The target is an acyl-CoA-binding protein from the fungal family Mycenaceae: MAKEKFEAATEIAKNLPRHASLKRSGDDALYLYGYYMQATAGDNNTPRPGASLKAKWDAWNSAKGTPKEKACTMYVERVVKILTAAGDPESKRYLAQIEAAK

The starting binder is a 125-residue nanobody: EVQLLESGGGLVQPGGSLRLSCAASGRTSSILETGWFRQAPGKGREFVATILYLFDLTYYGDSVKGRFTISRDNSKNTAYLQMNSLRAEDTAVYYCAAAVTVSLPSLDPKVYTYWGQGTQVTVSS

In silico complex, binder last:
Amino acid sequence: MAKEKFEAATEIAKNLPRHASLKRSGDDALYLYGYYMQATAGDNNTPRPGASLKAKWDAWNSAKGTPKEKACTMYVERVVKILTAAGDPESKRYLAQIEAAK
Amino acid sequence: EVQLLESGGGLVQPGGSLRLSCAASGRTSSILETGWFRQAPGKGREFVATILYLFDLTYYGDSVKGRFTISRDNSKNTAYLQMNSLRAEDTAVYYCAAAVTVSLPSLDPKVYTYWGQGTQVTVSS
């Protein structure tokens, strides 16, 4: 249920990188990465890396303590928020795909 | 069984630009991240840039940040490296690499399952 919607939202995220009507930000990308890792790998127990990967590590670390099922929900809700804000017909189709996932 | 083929390398003057392409074939739907590495003569392989296929999260090596841009076109199964303001120290063989897992926050080459053969970039006056 939460897992199926998570998988659908992840596939949608892969298919949207050049979608002109989506306003994507670095914060959205980092939020999604962090909760993706929390959902699939759990708590971040790795050493903090240097400069270029710091933001990626911090995003995952900020999700620490979130149960995996809840992390799936956090990820899905953010994808839904992004798609809802876009509001175009393609985004509405993606929202329906997420809602229909079982 | 993903194959990667780089193209777009060549000779360019300092300050010039090149765009590298990394065309993927085979089971391309399994790719979650594409990266670029480079190796100058007598040097180790250096991380250049990576793009994660979850809302195109990107990272750059410090030496190229602000000058290089990684992007992709999923419909063409191709990743790109736009290289601007090229310098002599950018001279290297550039390799693309693909991962089928979401990368840990590390630049470990072991994350990348598939590698291209490389394309030469030479920056010389």

The site is mostly helical. The binder's CDR1 loop meets target Lys14, CDR2 covers a largely hydrophobic patch including target Leu32, Tyr33 and Tyr36, and CDR3 reaches from those tyrosines to target Lys56, Trp57 and Trp60. Numbering runs sequentially along each chain, without an antibody scheme.

All structures and binding outcomes here are computed, not measured in the lab. Each mutant is built on the best design so far, called the incumbent.

## Mutant 1: Y59I

Binder Tyr59, in CDR2, rests against target Ser52 and Lys56 and hydrogen-bonds to the latter's backbone. Should Y59I be a priority to make?

Prediction: Yes, modelled binding rises sharply, and this becomes the incumbent.

Isoleucine gives up the hydrogen bond but keeps both packing partners. A compact hydrophobic group may fit better against the lysine's hydrocarbon stem.

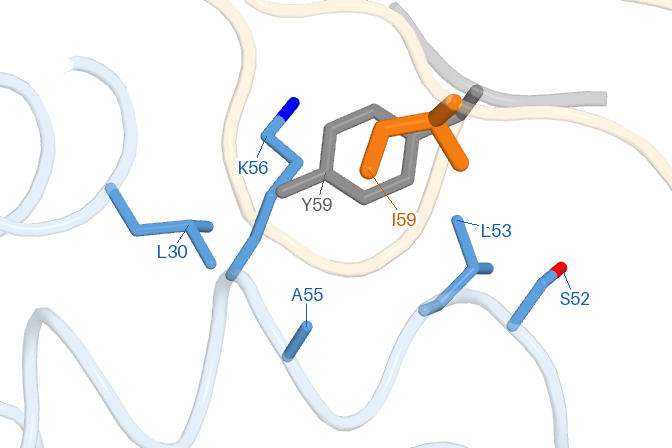
Y59I near target Ser52 and Lys56, with the old side chain gray, the new one orange and target residues blue. Here and below, any dashes link polar atoms that lie close in one sampled model; some don't hold up in repeat predictions, and the text doesn't count them.

## Mutant 2: L107I

Binder Leu107, in CDR3, contacts target Leu53. Does L107I weaken or strengthen the predicted grip?

Prediction: Neither to any real degree, so the incumbent stays.

Isoleucine meets the same leucine, and binder Leu104 adds a backbone hydrogen bond to target Lys56. Either isomer seems to serve.

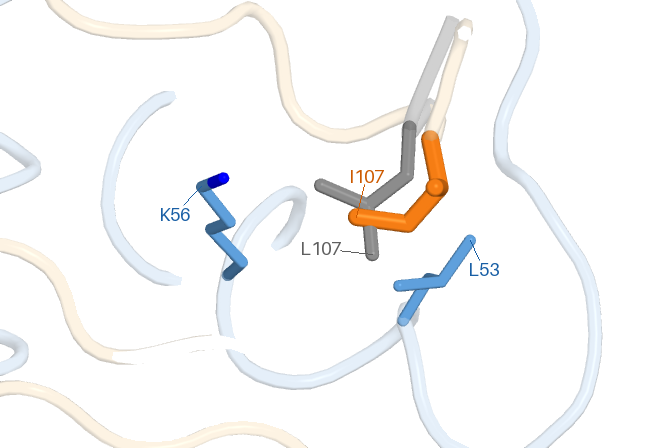
L107I beside target Leu53 and Lys56.

## Mutant 3: S106F

Binder Ser106, in CDR3, only grazes target Leu53. Would you keep S106F or drop it?

Prediction: Drop it, as computed binding suffers.

The ring gains no firmer contact, and binder Tyr60 loses its backbone hydrogen bond to target Ser52. The bulk may disturb its surroundings for no return.

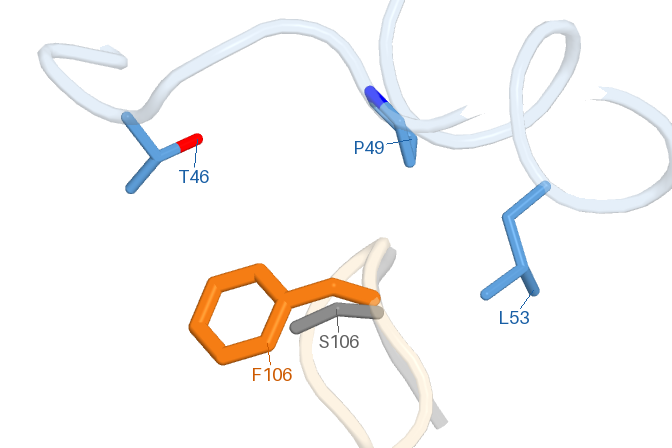
S106F with target Thr46, Pro49 and Leu53.

## Mutant 4: L54S

Binder Leu54, in CDR2, leans on target Tyr36. If we introduce L54S, does predicted binding go down?

Prediction: Yes, steeply. The incumbent stands.

Serine hydrogen-bonds to target Tyr75 but leaves Tyr36, and contacts shift elsewhere. A small polar group probably cannot replace leucine's hydrophobic packing.

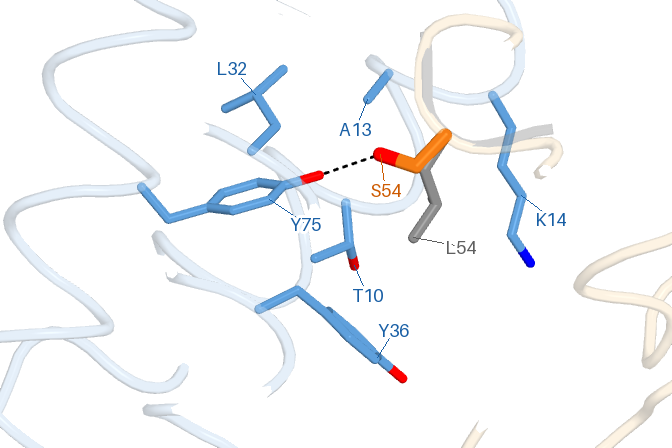
L54S among target Leu32, Tyr36 and Tyr75.

## Mutant 5: L32I

Binder Leu32, in CDR1, lies against target Lys14. Is L32I expected to be affinity-enhancing, affinity-reducing or neutral?

Prediction: Affinity-enhancing, and it joins Y59I in the incumbent.

Isoleucine holds that contact, while binder Tyr53 gains packing and a backbone-to-backbone hydrogen bond with the same lysine. Branching nearer the backbone may settle the adjacent loop, outweighing a hydrogen bond lost between binder Ser103 and target Lys56.

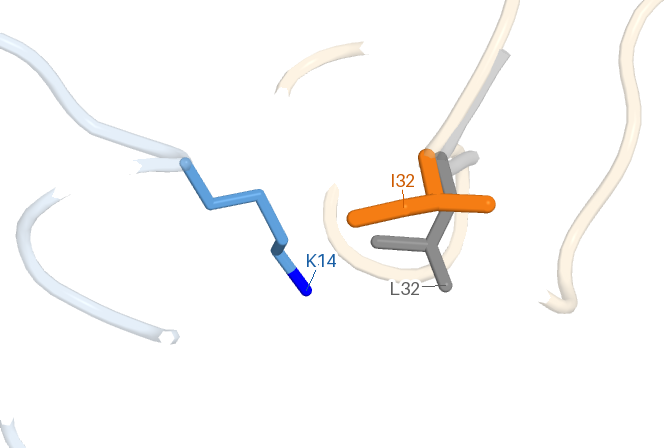
L32I next to target Lys14.

## Mutant 6: D56E

Binder Asp56, in CDR2, brushes target Leu16 and Arg24. Does D56E deserve priority?

Prediction: No, pass it over, since modelled binding falls sharply.

Glutamate forms a salt bridge with target Arg24, but binder Tyr53 loses its hold on target Lys14. Accommodating the longer side chain may displace the loop.

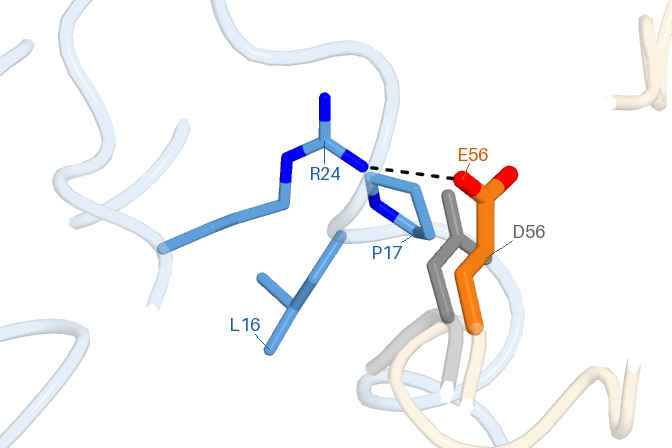
D56E with target Leu16, Pro17 and Arg24.

## Mutant 7: L54V

Binder Leu54 sits against target Tyr36. Does L54V tighten or loosen the predicted grip?

Prediction: It loosens it, so leucine stays.

Valine contacts target Leu32 instead, and binder Leu57 comes off target Tyr33. Hydrophobicity alone appears insufficient without leucine's reach.

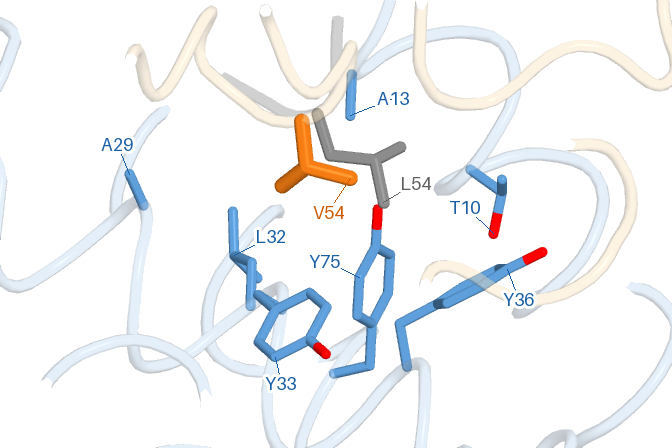
L54V among target Leu32, Tyr33 and Tyr36.

## Mutant 8: D56L

Binder Asp56 still skims target Leu16 and Arg24. Is D56L one to keep or to drop?

Prediction: One to drop, with a large loss in computed binding.

Leucine only grazes target Ala29, and binder Tyr53 again lets go of target Lys14. Together with the glutamate result, this suggests that both short length and polarity matter here.

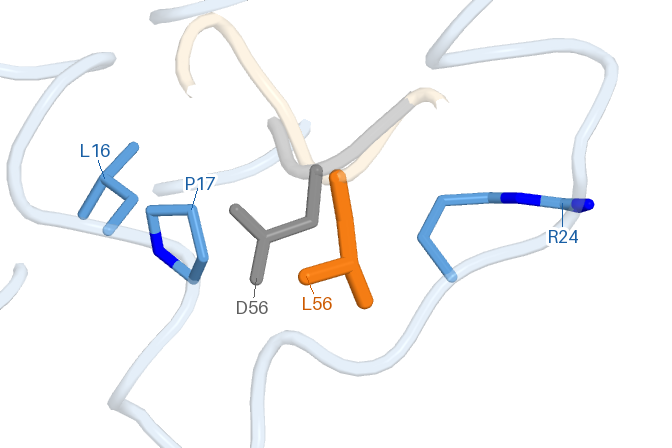
D56L with target Leu16, Pro17 and Arg24.

## Mutant 9: Y53W, V102P and P105T

In CDR2, binder Tyr53 has packing and a backbone hydrogen bond with target Lys14. In CDR3, Val102 meets target Tyr33 and Tyr36, and Pro105 meets target Tyr33, Leu53, Lys56, Trp57 and Trp60. With Y53W, V102P and P105T together, does predicted binding go down?

Prediction: Yes, a long way, and none is carried forward.

The tryptophan and threonine make only glancing contacts, while the new proline meets target Tyr36 and Met37. Lost packing is a plausible cause, but no single change can be blamed.

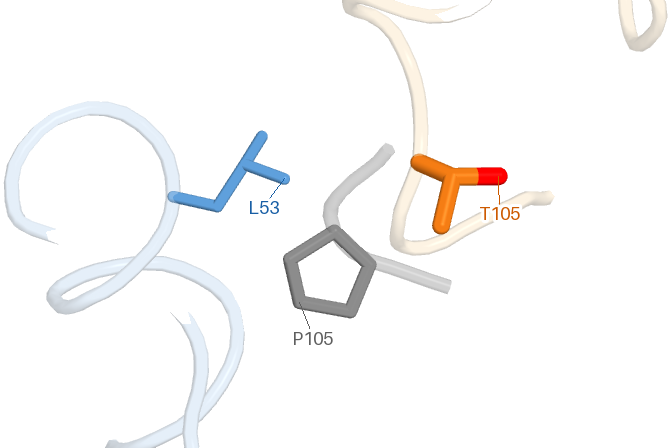
P105T near target Leu53, with the old binder laid onto the new pose.

## Mutant 10: Y53Q

Binder Tyr53 holds target Lys14 through packing and a backbone hydrogen bond. How should Y53Q be classed for expected affinity?

Prediction: Affinity-reducing, so tyrosine stays.

Glutamine scarcely reaches target Ala13 and Lys14, and binder Ile32 also loses that lysine. A flexible amide probably offers a poorer packing surface than tyrosine's ring.

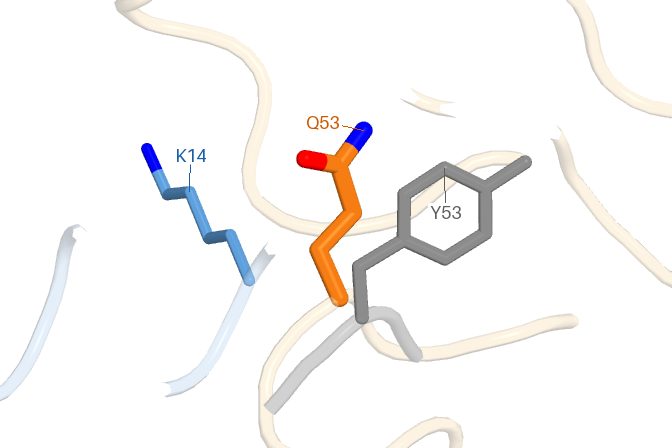
Y53Q beside target Lys14.

## Mutant 11: I31L

Binder Ile31, in CDR1, has only marginal contact with target Lys14. Should I31L move up the queue?

Prediction: There is no particular reason, as modelled binding is about the same. The incumbent stays.

Leucine is just as peripheral, which likely explains the tolerance, although binder Ser103 regains its hydrogen bond to target Lys56.

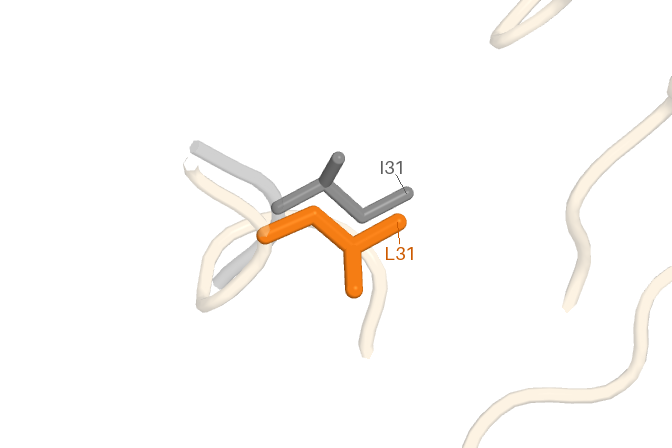
I31L, with no target residue close enough to draw.

## Mutant 12: V100A, P105D and L107I

In the binder's CDR3, Val100 has no steady target contact, Pro105 nestles among target Tyr33, Leu53, Lys56, Trp57 and Trp60, and Leu107 meets target Leu53. Do V100A, P105D and L107I together weaken or strengthen the predicted grip?

Prediction: They strengthen it, and all three enter the incumbent.

Ala100 still lacks a steady partner, Asp105 merely brushes target Leu53, and Ile107 packs against it. Binder Val102 gains target Met37. The backbones of binder Ser103 and Leu104 now hydrogen-bond to target Lys56, with Ser103 giving up target Tyr33. The loop seems to reseat itself, though no one change can take the credit.

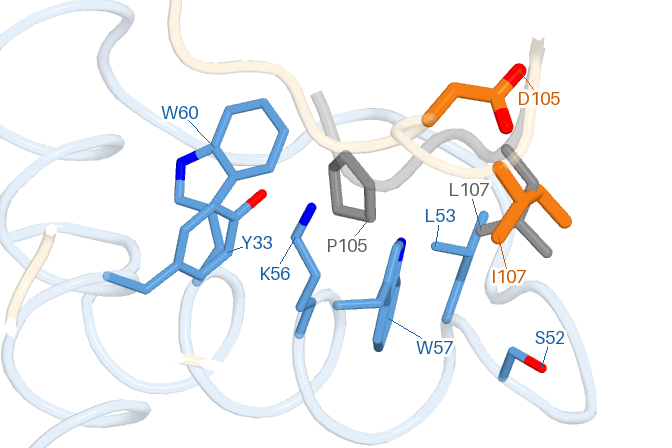
P105D and L107I with target Tyr33, Leu53, Lys56, Trp57 and Trp60.

## Mutant 13: Y53E

Binder Tyr53 rests on target Lys14. Would you keep Y53E?

Prediction: No, drop it, because computed binding suffers badly.

Glutamate hardly touches target Ala13 and Lys14 and forms no salt bridge. Binder Phe55 also loses target Arg24, and binder Asn74 loses target Asn15. Packing against this lysine seems to matter more than matching its charge.

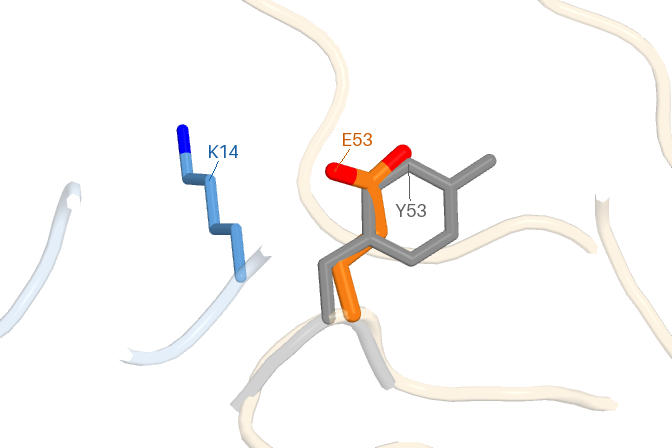
Y53E beside target Lys14.

## Mutant 14: D105N

Binder Asp105 lightly touches target Leu53. If we make D105N, does predicted binding fall?

Prediction: No, it holds roughly steady, and the incumbent remains.

Asparagine makes the same faint contact, suggesting that the negative charge contributes little.

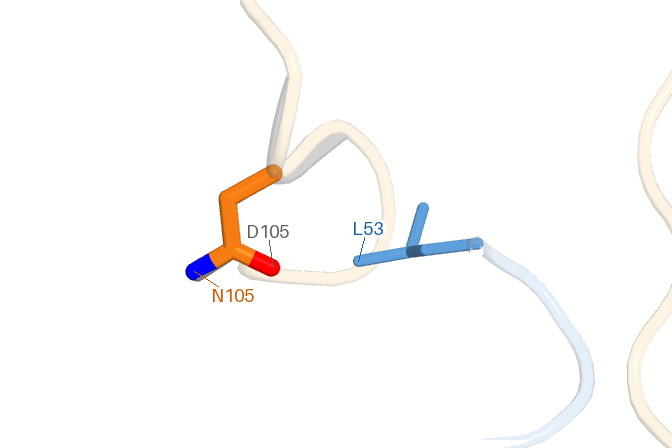
D105N near target Leu53.

## Mutant 15: L54V

With the revised CDR3 in place, binder Leu54 still meets target Tyr36. In this setting, is L54V expected to enhance affinity, reduce it or leave it alone?

Prediction: It reduces it, and leucine is retained.

Valine now contacts target Tyr75, and binder Asp56 gains a salt bridge with target Arg18. Leaving target Tyr36 is again the likely cost.

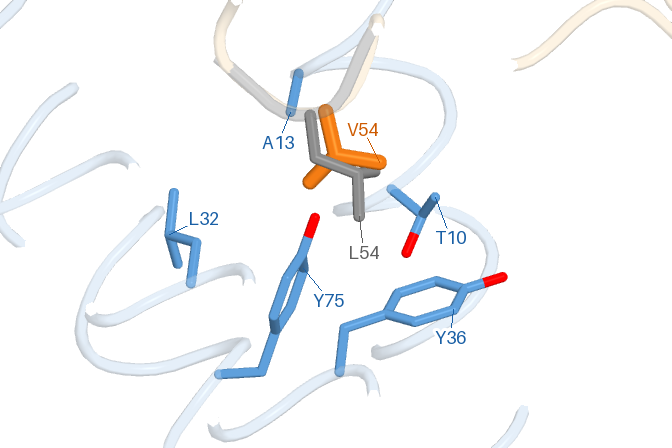
L54V among target Leu32, Tyr36 and Tyr75.

## Mutant 16: L57V

Binder Leu57, in CDR2, spans target Ala29, Leu30, Tyr33 and Lys56. Is L57V worth prioritizing?

Prediction: No, modelled binding declines, so it is set aside.

Valine keeps all those partners except Tyr33, presumably because it is too short to reach the ring.

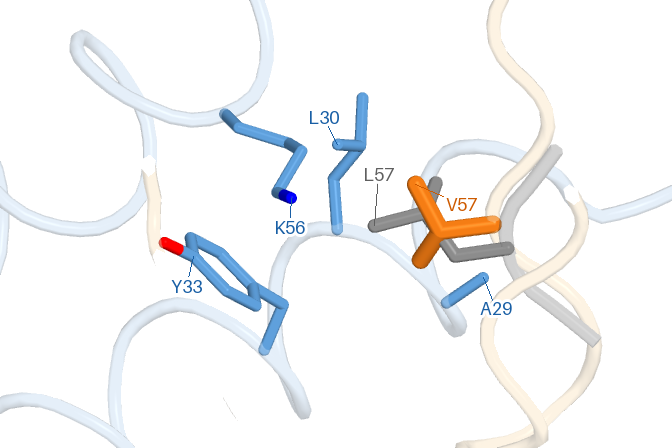
L57V with target Ala29, Leu30, Tyr33 and Lys56.

## Mutant 17: V102L

Binder Val102 fits against target Tyr33, Tyr36 and Met37. What does V102L do to the predicted grip?

Prediction: It weakens it greatly, so valine stays.

Leucine keeps the same partners, while binder Tyr53 loses target Lys14. The extra bulk might nudge the binder out of position, but the contacts do not fully explain so large a loss.

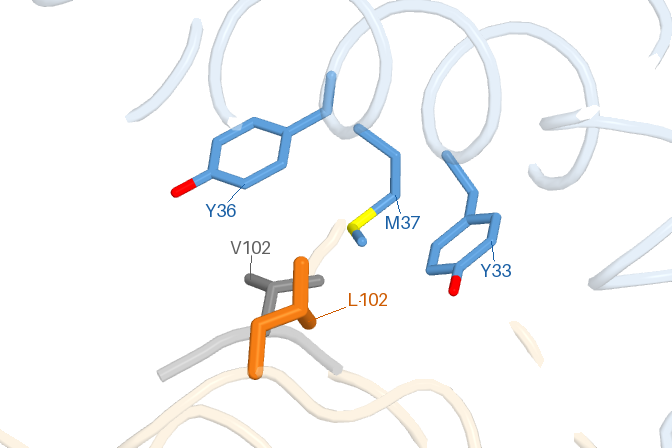
V102L against target Tyr33, Tyr36 and Met37.

## Mutant 18: L52N

Binder Leu52, in CDR2, lies against target Tyr33. Do we keep L52N or drop it?

Prediction: Drop it, as computed binding weakens.

Asparagine finds no steady partner, and binder Phe55 shifts from target Leu16 and Arg24 to target Tyr33 and Tyr36. Leucine's hydrophobic contact probably helps position the loop.

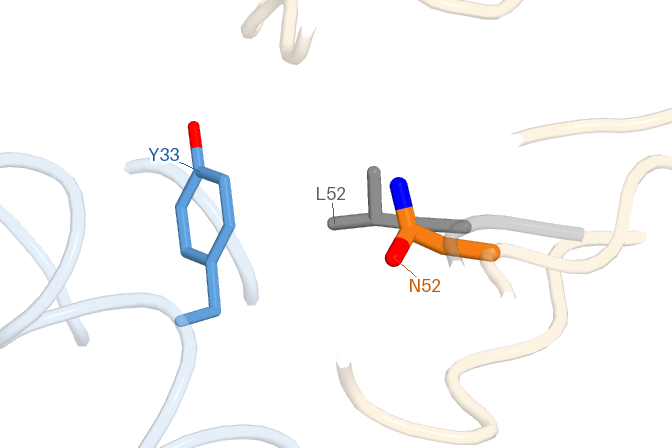
L52N beside target Tyr33.

## What this target wants

The best design overall is mutant 12, which carries L32I, Y59I, V100A, P105D and L107I: EVQLLESGGGLVQPGGSLRLSCAASGRTSSIIETGWFRQAPGKGREFVATILYLFDLTIYGDSVKGRFTISRDNSKNTAYLQMNSLRAEDTAVYYCAAAATVSLDSIDPKVYTYWGQGTQVTVSS

It is predicted to bind far better than the starting nanobody, and its interface is modelled with confidence.

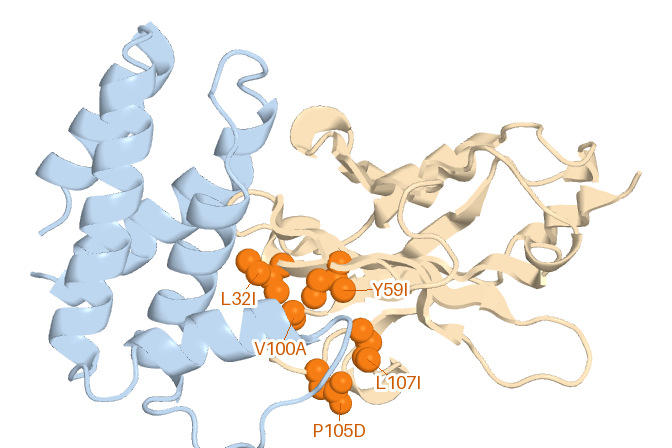
The final complex, with the target pale blue, the binder pale orange and the side chains changed from the start as orange spheres.

The predictions favor closely fitted hydrophobic side chains around target Tyr33 and Tyr36: leucines at binder positions 52, 54 and 57, and valine at 102. Binder Phe55, never varied, extends this surface to target Leu16, Arg24, Leu32 and Ile82. Next to it, a short acid is preferred, and binder Asp56 forms a salt bridge with target Arg24 in the final model.

Two target lysines also carry the interface. Target Lys14 is best served by packing from binder Ile32 and Tyr53. Target Lys56 favors binder Ile59, the largest predicted gain, and hydrogen-bonds to binder Ser103, Leu104 and Ser106, with Leu104 also covering target Trp57 and Trp60. Binder positions 31 and 107 accept leucine or isoleucine, and in the revised CDR3, position 105 accepts aspartate or asparagine.

The predictions argue against shorter or polar replacements for the binder's CDR2 leucines, against glutamine or glutamate at 53, and against added bulk at 56, 102 or 106. They favor preserving snug packing over trading it for a new hydrogen bond or salt bridge.